Mutating a nanobody against FlhE

Our target is the flagellar protein FlhE from Gammaproteobacteria: MLTNKSTNYALTIPVLGPVPAGSVITSVNYSWNLSTLPSGLTVSLCHDTTATCVNVTSSKNGSVSNFNGLDANKKFIYVFRVSGSGSIFPVAYGMSDQVIVNYN

Our starting binder is this nanobody, numbered sequentially along its chain: QVQLQESGGGSVQPGGSLTLSCAASGYISSNYYMGWFRQAPGKENEGVAAISLSDGSTTYADSVKGRFTISRDNAKDTVYLRMNSLKPEDTAIYYCASFEYRSGSIIYDLYWGQGTQVTVSS

The predicted pose of the binder on its target:
């Protein structure tokens, strides 16, 4: 849950299923949601580390090609942040979040 | 729409045991996996364990191997995480998750709601 502004809240989507070794990403579909959408919200979807991210704030769901060719057998990370200072009111709870990884 | 509901959290002393359950409704697929991820205070969430609803195969994070066991009921609508030899490091909010493996894609669904709290303290 998101309680404080100027704080990164990371949701890691761990690699739990068997993706064949050597598989590479051909596209990624994403979906994120929060119980409320605070003013100043930024949402990023990252591959493996927060060094490789795409801003997905403008749409709660979509398709991106920014990770194409990268290792499909790596985790993804959603990073949520609300700009400003102080508390987020009302508290934003995470809801269903989805990542669809298409690979070769 | 898939709905997952966690239960069974609580407080125990180090070395204690707990069993979590996750009930699924409206979720029926032979290609689905169910599992658990957790988030400790000040840390990234991590995957804990997963079980295939089709063949019962399991995977575990290295940090819990030998201590935790994931299982499913015969109706394949509830999964259990039996946690033994609990350590303070296992203190976290535990969340139920599902994913589906298909040829050429994998679909991760995570429910980052309230979760179920597990506290291991002396």
């Amino acid at each position: 849950m998101l309680t404080n502004k100027s704080t990164n809240y990371a949701l890691t989507i761990p690699v739990l299923g068997p993706v064949p070794a050597g598989s590479v990403i051909t596209s990624v579909n994403y979906s994120w949601n929060l119980s409320t959408l605070p003013s100043g919200l930024t949402v990023s979807l990252c591959h493996d580390t927060t060094a490789t991210c795409v801003n997905v704030t403008s749409s709660k769901n979509g398709s991106v090609s920014n990770f194409n060719g990268l290792d499909a057998n790596k985790k993804f990370i959603y990073v949520f942040r609300v700009s400003g200072s102080g508390s987020i009111f009302p508290v934003a709870y995470g809801m269903s979040d989805q990542v669809i990884v298409n690979y070769n | 729409q898939v709905q997952l509901q966690e239960s069974g959290g609580g407080s125990v002393q180090p070395g204690g045991s707990l069993t979590l359950s996750c009930a699924a409704s409206g979720y029926i697929s032979s290609n689905y996996y169910m599992g658990w991820f957790r988030q400790a205070p000040g840390k990234e969430n991590e995957g804990v364990a997963a079980i295939s609803l089709s063949d019962g195969s399991t995977t575990y994070a290295d940090s819990v191997k030998g201590r935790f066991t994931i299982s499913r009921d015969n109706a394949k609508d509830t999964v259990y995480l039996r946690m033994n030899s609990l350590k303070p490091e296992d203190t976290a909010i535990y969340y139920c998750a599902s994913f589906e493996y298909r040829s050429g894609s994998i679909i991760y669904d995570l429910y980052w709601g309230q979760g179920t709290q597990v506290t291991v303290s002396s």

Every structure and outcome here is a computed prediction, plausible but untested by experiment.

We begin with S105->D in the binder's CDR3 loop. Relative to the starting design, our reference, it makes a far poorer predicted binder. The serine rests against target N102, whereas with aspartate the model cannot place the binder reliably. A negative charge may be unwelcome here.

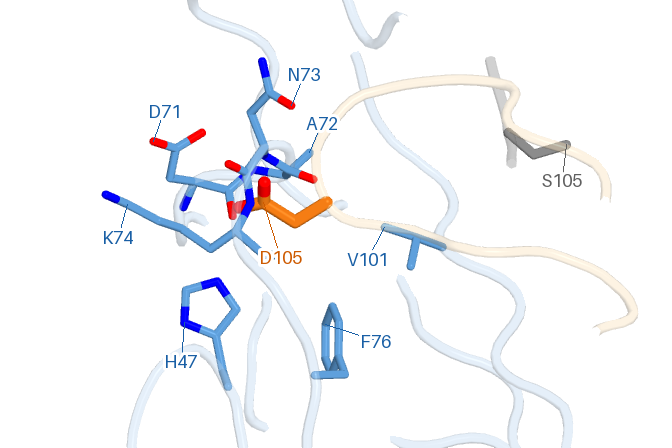
S105->D, laid onto the reference pose near target A72, N73, K74 and V101, with the old side chain gray, the new one orange and the target blue. These views use one predicted model apiece and draw its polar contacts as dashes; the description keeps to bonds found in a majority of the models.

For L110->Y, also in CDR3, the predicted call is worse. The leucine lies against target L11 and I13 and makes a backbone hydrogen bond with target D97. The mutant's pose is uncertain; perhaps a large, polar-tipped ring fits this greasy patch badly.

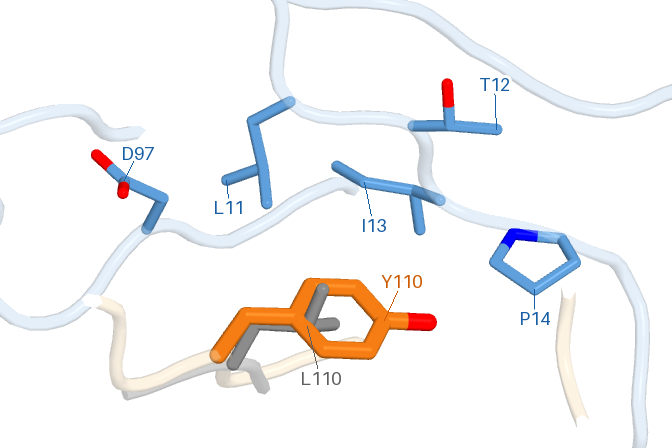
L110->Y beside target L11, I13 and D97.

With Y101->I, Y108->R and L110->I, the binder is expected to bind much less readily. In the reference, binder Y101 touches target P18 and hydrogen-bonds to target Y103, while Y108, like L110, covers target I13. No dependable complex emerges. Arginine beside a hydrophobic residue is a suspect, but we cannot separate the mutations.

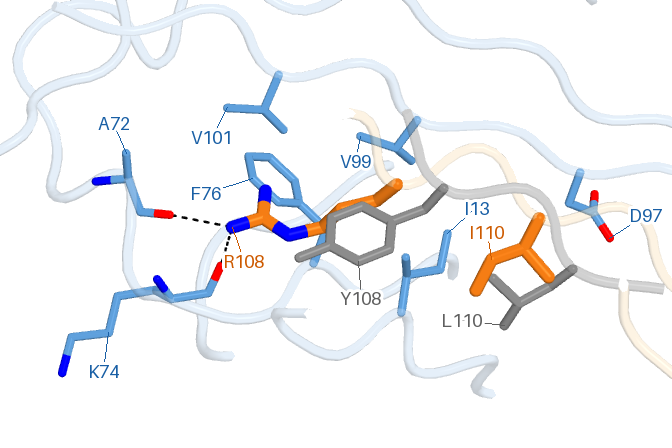
Y108->R and L110->I near target I13, D97 and V99.

Relative to the reference, I106->L in CDR3 weakens predicted binding. Both isomers touch target V19 and pair with the backbone of target V101, but leucine trades side-chain contact with V101 for target G17. That suggests the packing against V101 is worth having.

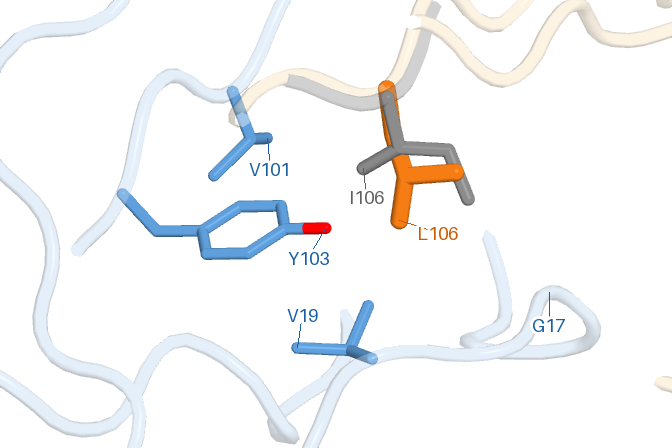
I106->L among target G17, V19 and V101.

Next is G104->A, and the computed verdict is worse. This CDR3 glycine forms a backbone hydrogen bond with target Y103, and adding a methyl leaves the docking in doubt. Glycine may allow a backbone shape that other residues find costly.

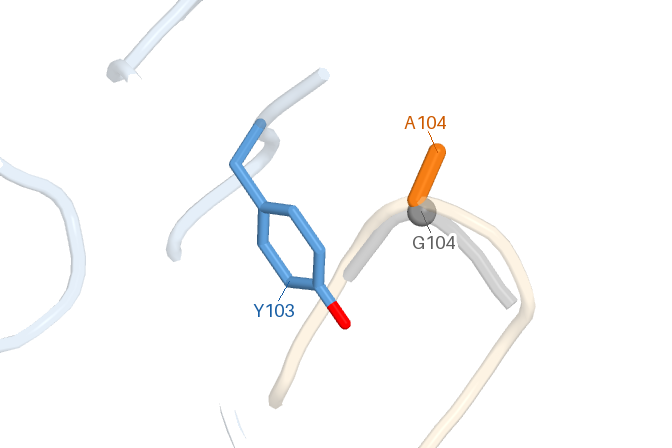
G104->A beside target Y103.

Give the binder N31->S, E100->R and D109->F, and it is predicted to bind far less readily. Binder N31, in CDR1, and E100, in CDR3, have no lasting hold on the target, but D109 hydrogen-bonds to target Q98. Phenylalanine cannot make that bond, which could help explain why the model finds no convincing arrangement.

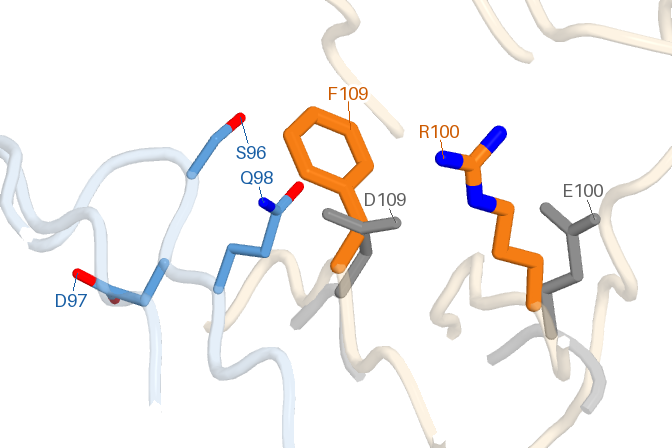
D109->F and E100->R, with target S96, D97 and Q98.

Against the reference, T59->S, I107->V and Y108->R give a much poorer modelled binder. Binder T59, in CDR2, makes no regular contact, while I107 lies across target Q98 and I100. The pose is again unresolved. We have now seen arginine at 108 in two such mutants, though never alone.

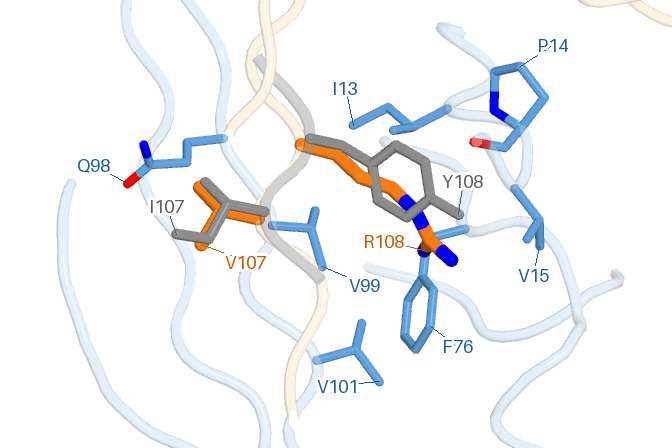
Y108->R and I107->V near target I13, Q98 and V99.

For Y33->T with Y101->H, the prediction is better. In CDR1, binder Y33 only grazes target P18, and threonine makes no consistent contact. At 101, histidine gives up the tyrosine's bond to target Y103, instead touching target G17 and hydrogen-bonding to the backbone of G17 and P18. Binder N45, in the framework, also gains a bond to target T12. A compact polar ring may suit that target loop, although the credit belongs to the pair. We carry both into a new reference.

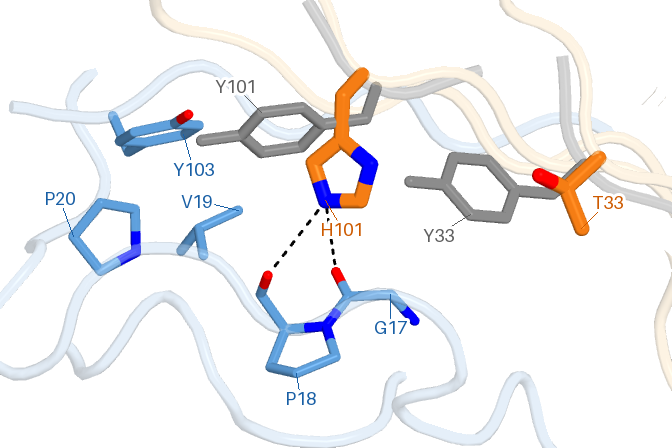
Y101->H and Y33->T by target G17, P18 and Y103.

With Y108->N alone, the binder is expected to bind much less readily. Here the tyrosine covers target I13, hydrogen-bonds to the backbone of target G17 and pairs with that of target V99. The mutant has no trustworthy pose, so we cannot tell whether the trouble is the missing ring or a polar amide in hydrophobic surroundings.

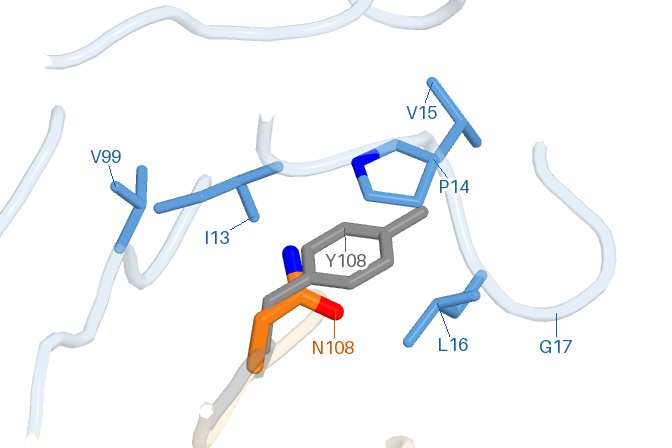
Y108->N near target I13, G17 and V99.

Relative to the reference, R102->V, G104->F and Y108->L lower predicted binding sharply. Binder R102 merely brushes target Y103, but the other two positions make backbone bonds to the target. The model cannot settle on a complex. Replacing the glycine is a plausible contributor, given what alanine does there.

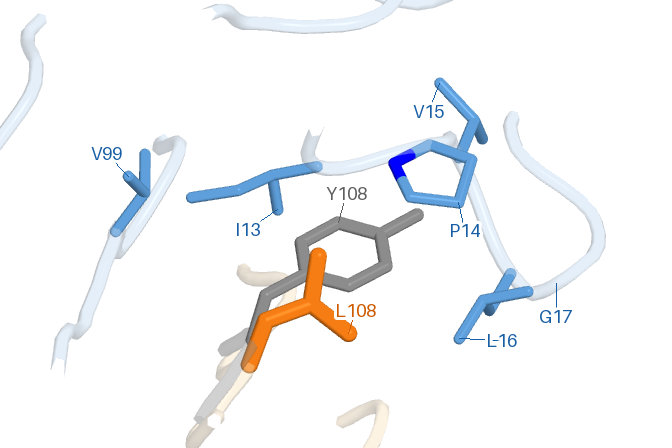
Y108->L near target I13, L16 and V99.

For S105->L with I107->E, the computed call is far worse. Leucine shifts its contact from target N102 to target I100. Glutamate still touches I100 and hydrogen-bonds to target Q98, where isoleucine simply packs. Meanwhile binder H101 leaves target G17 for Y103, and framework W112 loses target Y9. A charge against I100 may cost more than the new bond repays, but neither mutation is isolated.

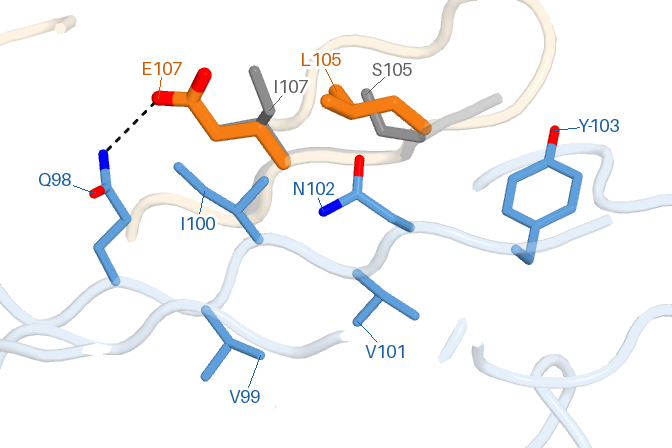
I107->E and S105->L along target Q98, I100 and N102.

Introduce H101->Q, Y108->A and D109->P, and predicted binding falls steeply. These replace the side chains contacting target G17, I13 and Q98, respectively, and the binder's placement becomes unclear. Proline lacks a backbone NH and could distort the stretch of CDR3 that pairs with the target's strand, though the blame may be shared.

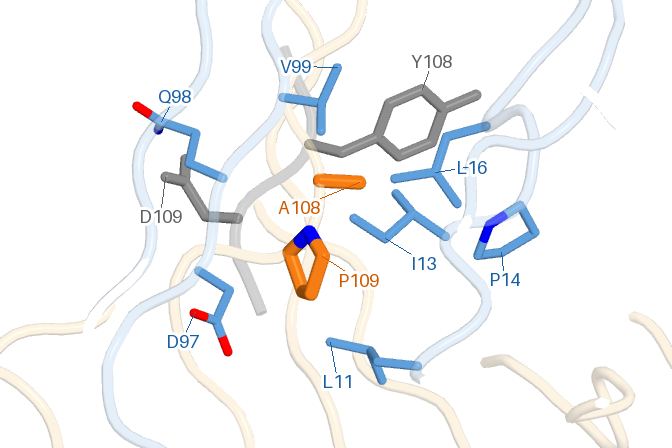
Y108->A and D109->P near target I13, Q98 and V99.

Relative to the reference, I106->W makes a better predicted binder. Isoleucine reaches target G17, V19 and V101. Tryptophan retains V19 and V101, including the backbone pairing, and spreads onto target I13, V15, F76, V99 and Y103. It also hydrogen-bonds to the backbone of target A72. The indole appears to fill a roomy hydrophobic pocket while satisfying its own NH. Nearby, binder H101 moves from target G17 toward P18 and Y103. This mutant becomes the reference.

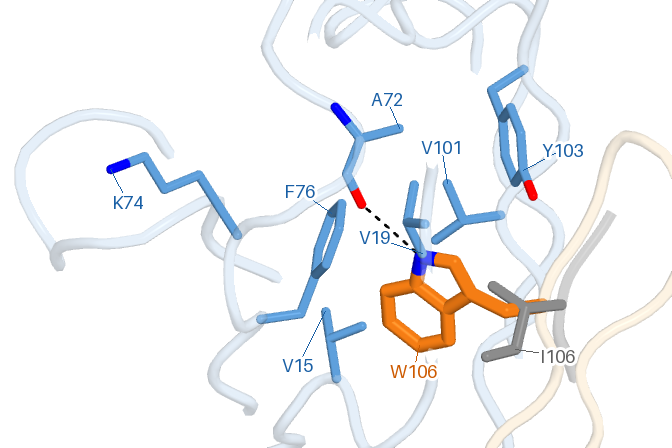
I106->W among target V15, V19, A72, F76, V101 and Y103.

On H101->V with D109->Q, the model's verdict is far worse. Valine touches target G17 and P18 but cannot reproduce the histidine's hydrogen bonds to target P18 and Y103. Glutamine only skims target S96, D97 and Q98, without the aspartate's bond to Q98. Losing polar contacts at both positions probably matters.

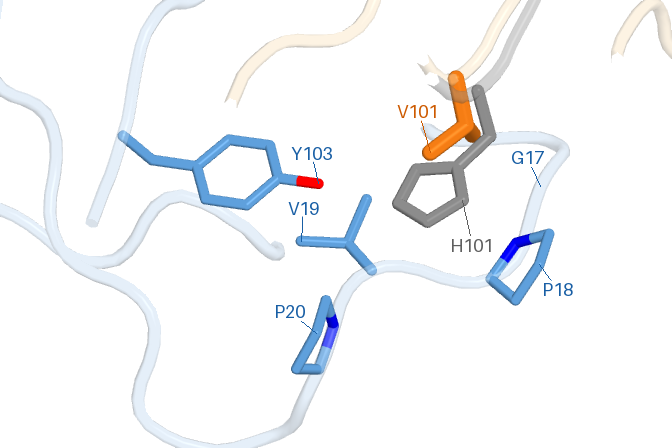
H101->V beside target G17, P18 and Y103.

Carrying T33->F, G104->Q and Y108->F, the binder is expected to bind far less readily. Binder F33 sits on target L16 and G17, where threonine only just reaches L16, and Q104 preserves the backbone bond to target Y103. Binder F108 keeps target I13 but lacks the tyrosine's contacts with target P14 and L16. With contacts both gained and lost, the size of the drop has no clear explanation.

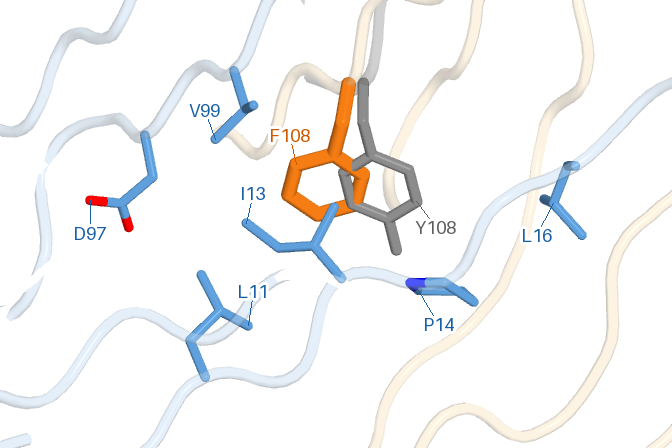
Y108->F near target I13, P14 and L16.

Compared with the reference, F99->Y, Y108->F and L110->Q make a much poorer predicted binder. In CDR3, binder Y99 gains a bond to the backbone of target L16 but loses the phenylalanine's contacts with target V15 and G17. Binder F108 again misses target P14 and L16. Glutamine at 110 keeps its backbone bond but abandons target L11, as does framework F37. Thinner hydrophobic packing is a likely cause.

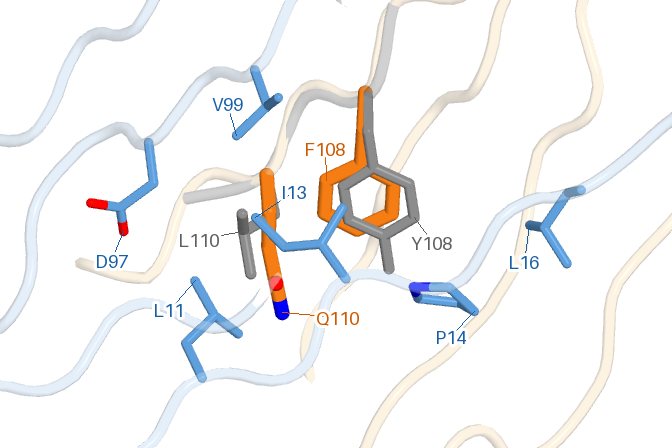
Y108->F and L110->Q near target L11, I13 and D97.

For G104->V, S105->W and W106->F, the predicted call is far worse. The glycine goes, a bulky ring replaces the serine beside target N102, and phenylalanine cannot supply the indole's bond to target A72. Any of these might explain why the binder has no well-defined position.

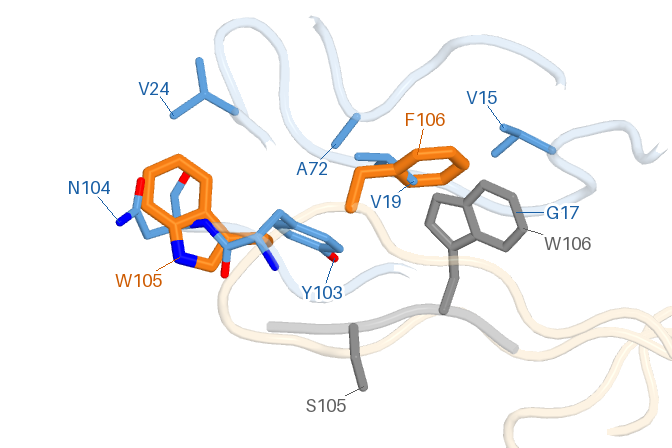
W106->F and S105->W, laid onto the reference pose near target V15, V19, A72 and Y103.

With T58->A, S105->L and Y108->A, the binder is predicted to bind more readily. Position 58, in CDR2, has no persistent contact either way. Leucine at 105 again exchanges target N102 for I100, a sensible hydrophobic match. Alanine at 108 surrenders the tyrosine's packing on target I13, P14 and L16 but keeps the backbone bond to target V99. Binder F99 now reaches target P14, and binder T33 settles on target L16.

We have met L105 and A108 in poorer mutants, with different partners and without W106. Perhaps the tryptophan makes the ring at 108 dispensable, but nothing here isolates that. All three mutations are kept.

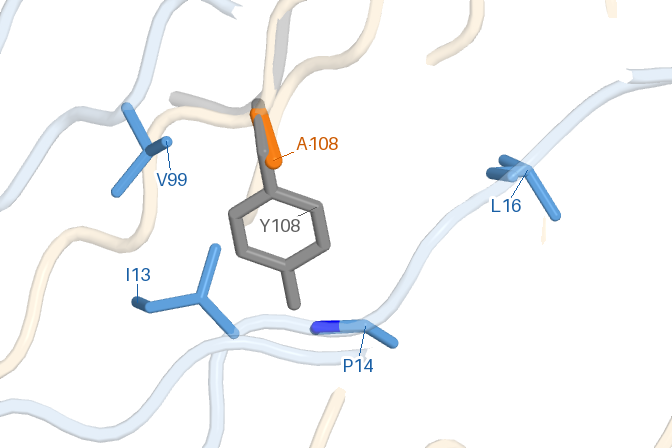
Y108->A near target I13, P14, L16 and V99.

That is our best design, carrying Y33->T, T58->A, Y101->H, S105->L, I106->W and Y108->A. It is predicted to bind far better than the start, with a confidently modelled interface.

Its sequence is: QVQLQESGGGSVQPGGSLTLSCAASGYISSNYTMGWFRQAPGKENEGVAAISLSDGSATYADSVKGRFTISRDNAKDTVYLRMNSLKPEDTAIYYCASFEHRSGLWIADLYWGQGTQVTVSS

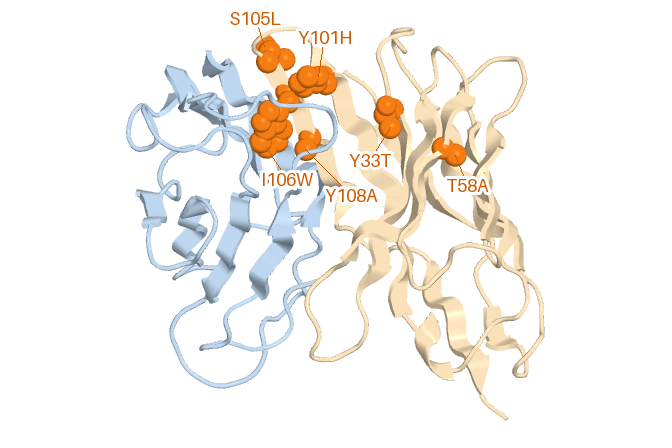
The final complex, with the target pale blue, the binder pale orange and the mutated side chains as orange spheres.

So what does FlhE want? The predictions favor a binder that runs alongside the target's strand from G94 to Y103, making backbone bonds through positions 104, 106, 108, 110 and 112. The clearest side-chain preference is tryptophan at 106, against target V15, F76, V101 and Y103. Around it, they favor hydrophobic residues: binder L105 and I107 on target I100, F99 on target P14 and L16, and F37, L110 and W112 around target L11. Hydrogen bonds come from binder H101, to target P18 and Y103, and D109, which finishes bonded to target S96.

The predictions also favor keeping glycine at 104, and avoiding aspartate at 105, leucine at 106, asparagine at 108 and tyrosine at 110. Charges at 107 or 108 and proline at 109 look risky, though they appear only in combinations. At 108, context seems to decide: tyrosine is favored in the earlier designs, yet alanine serves in the final one.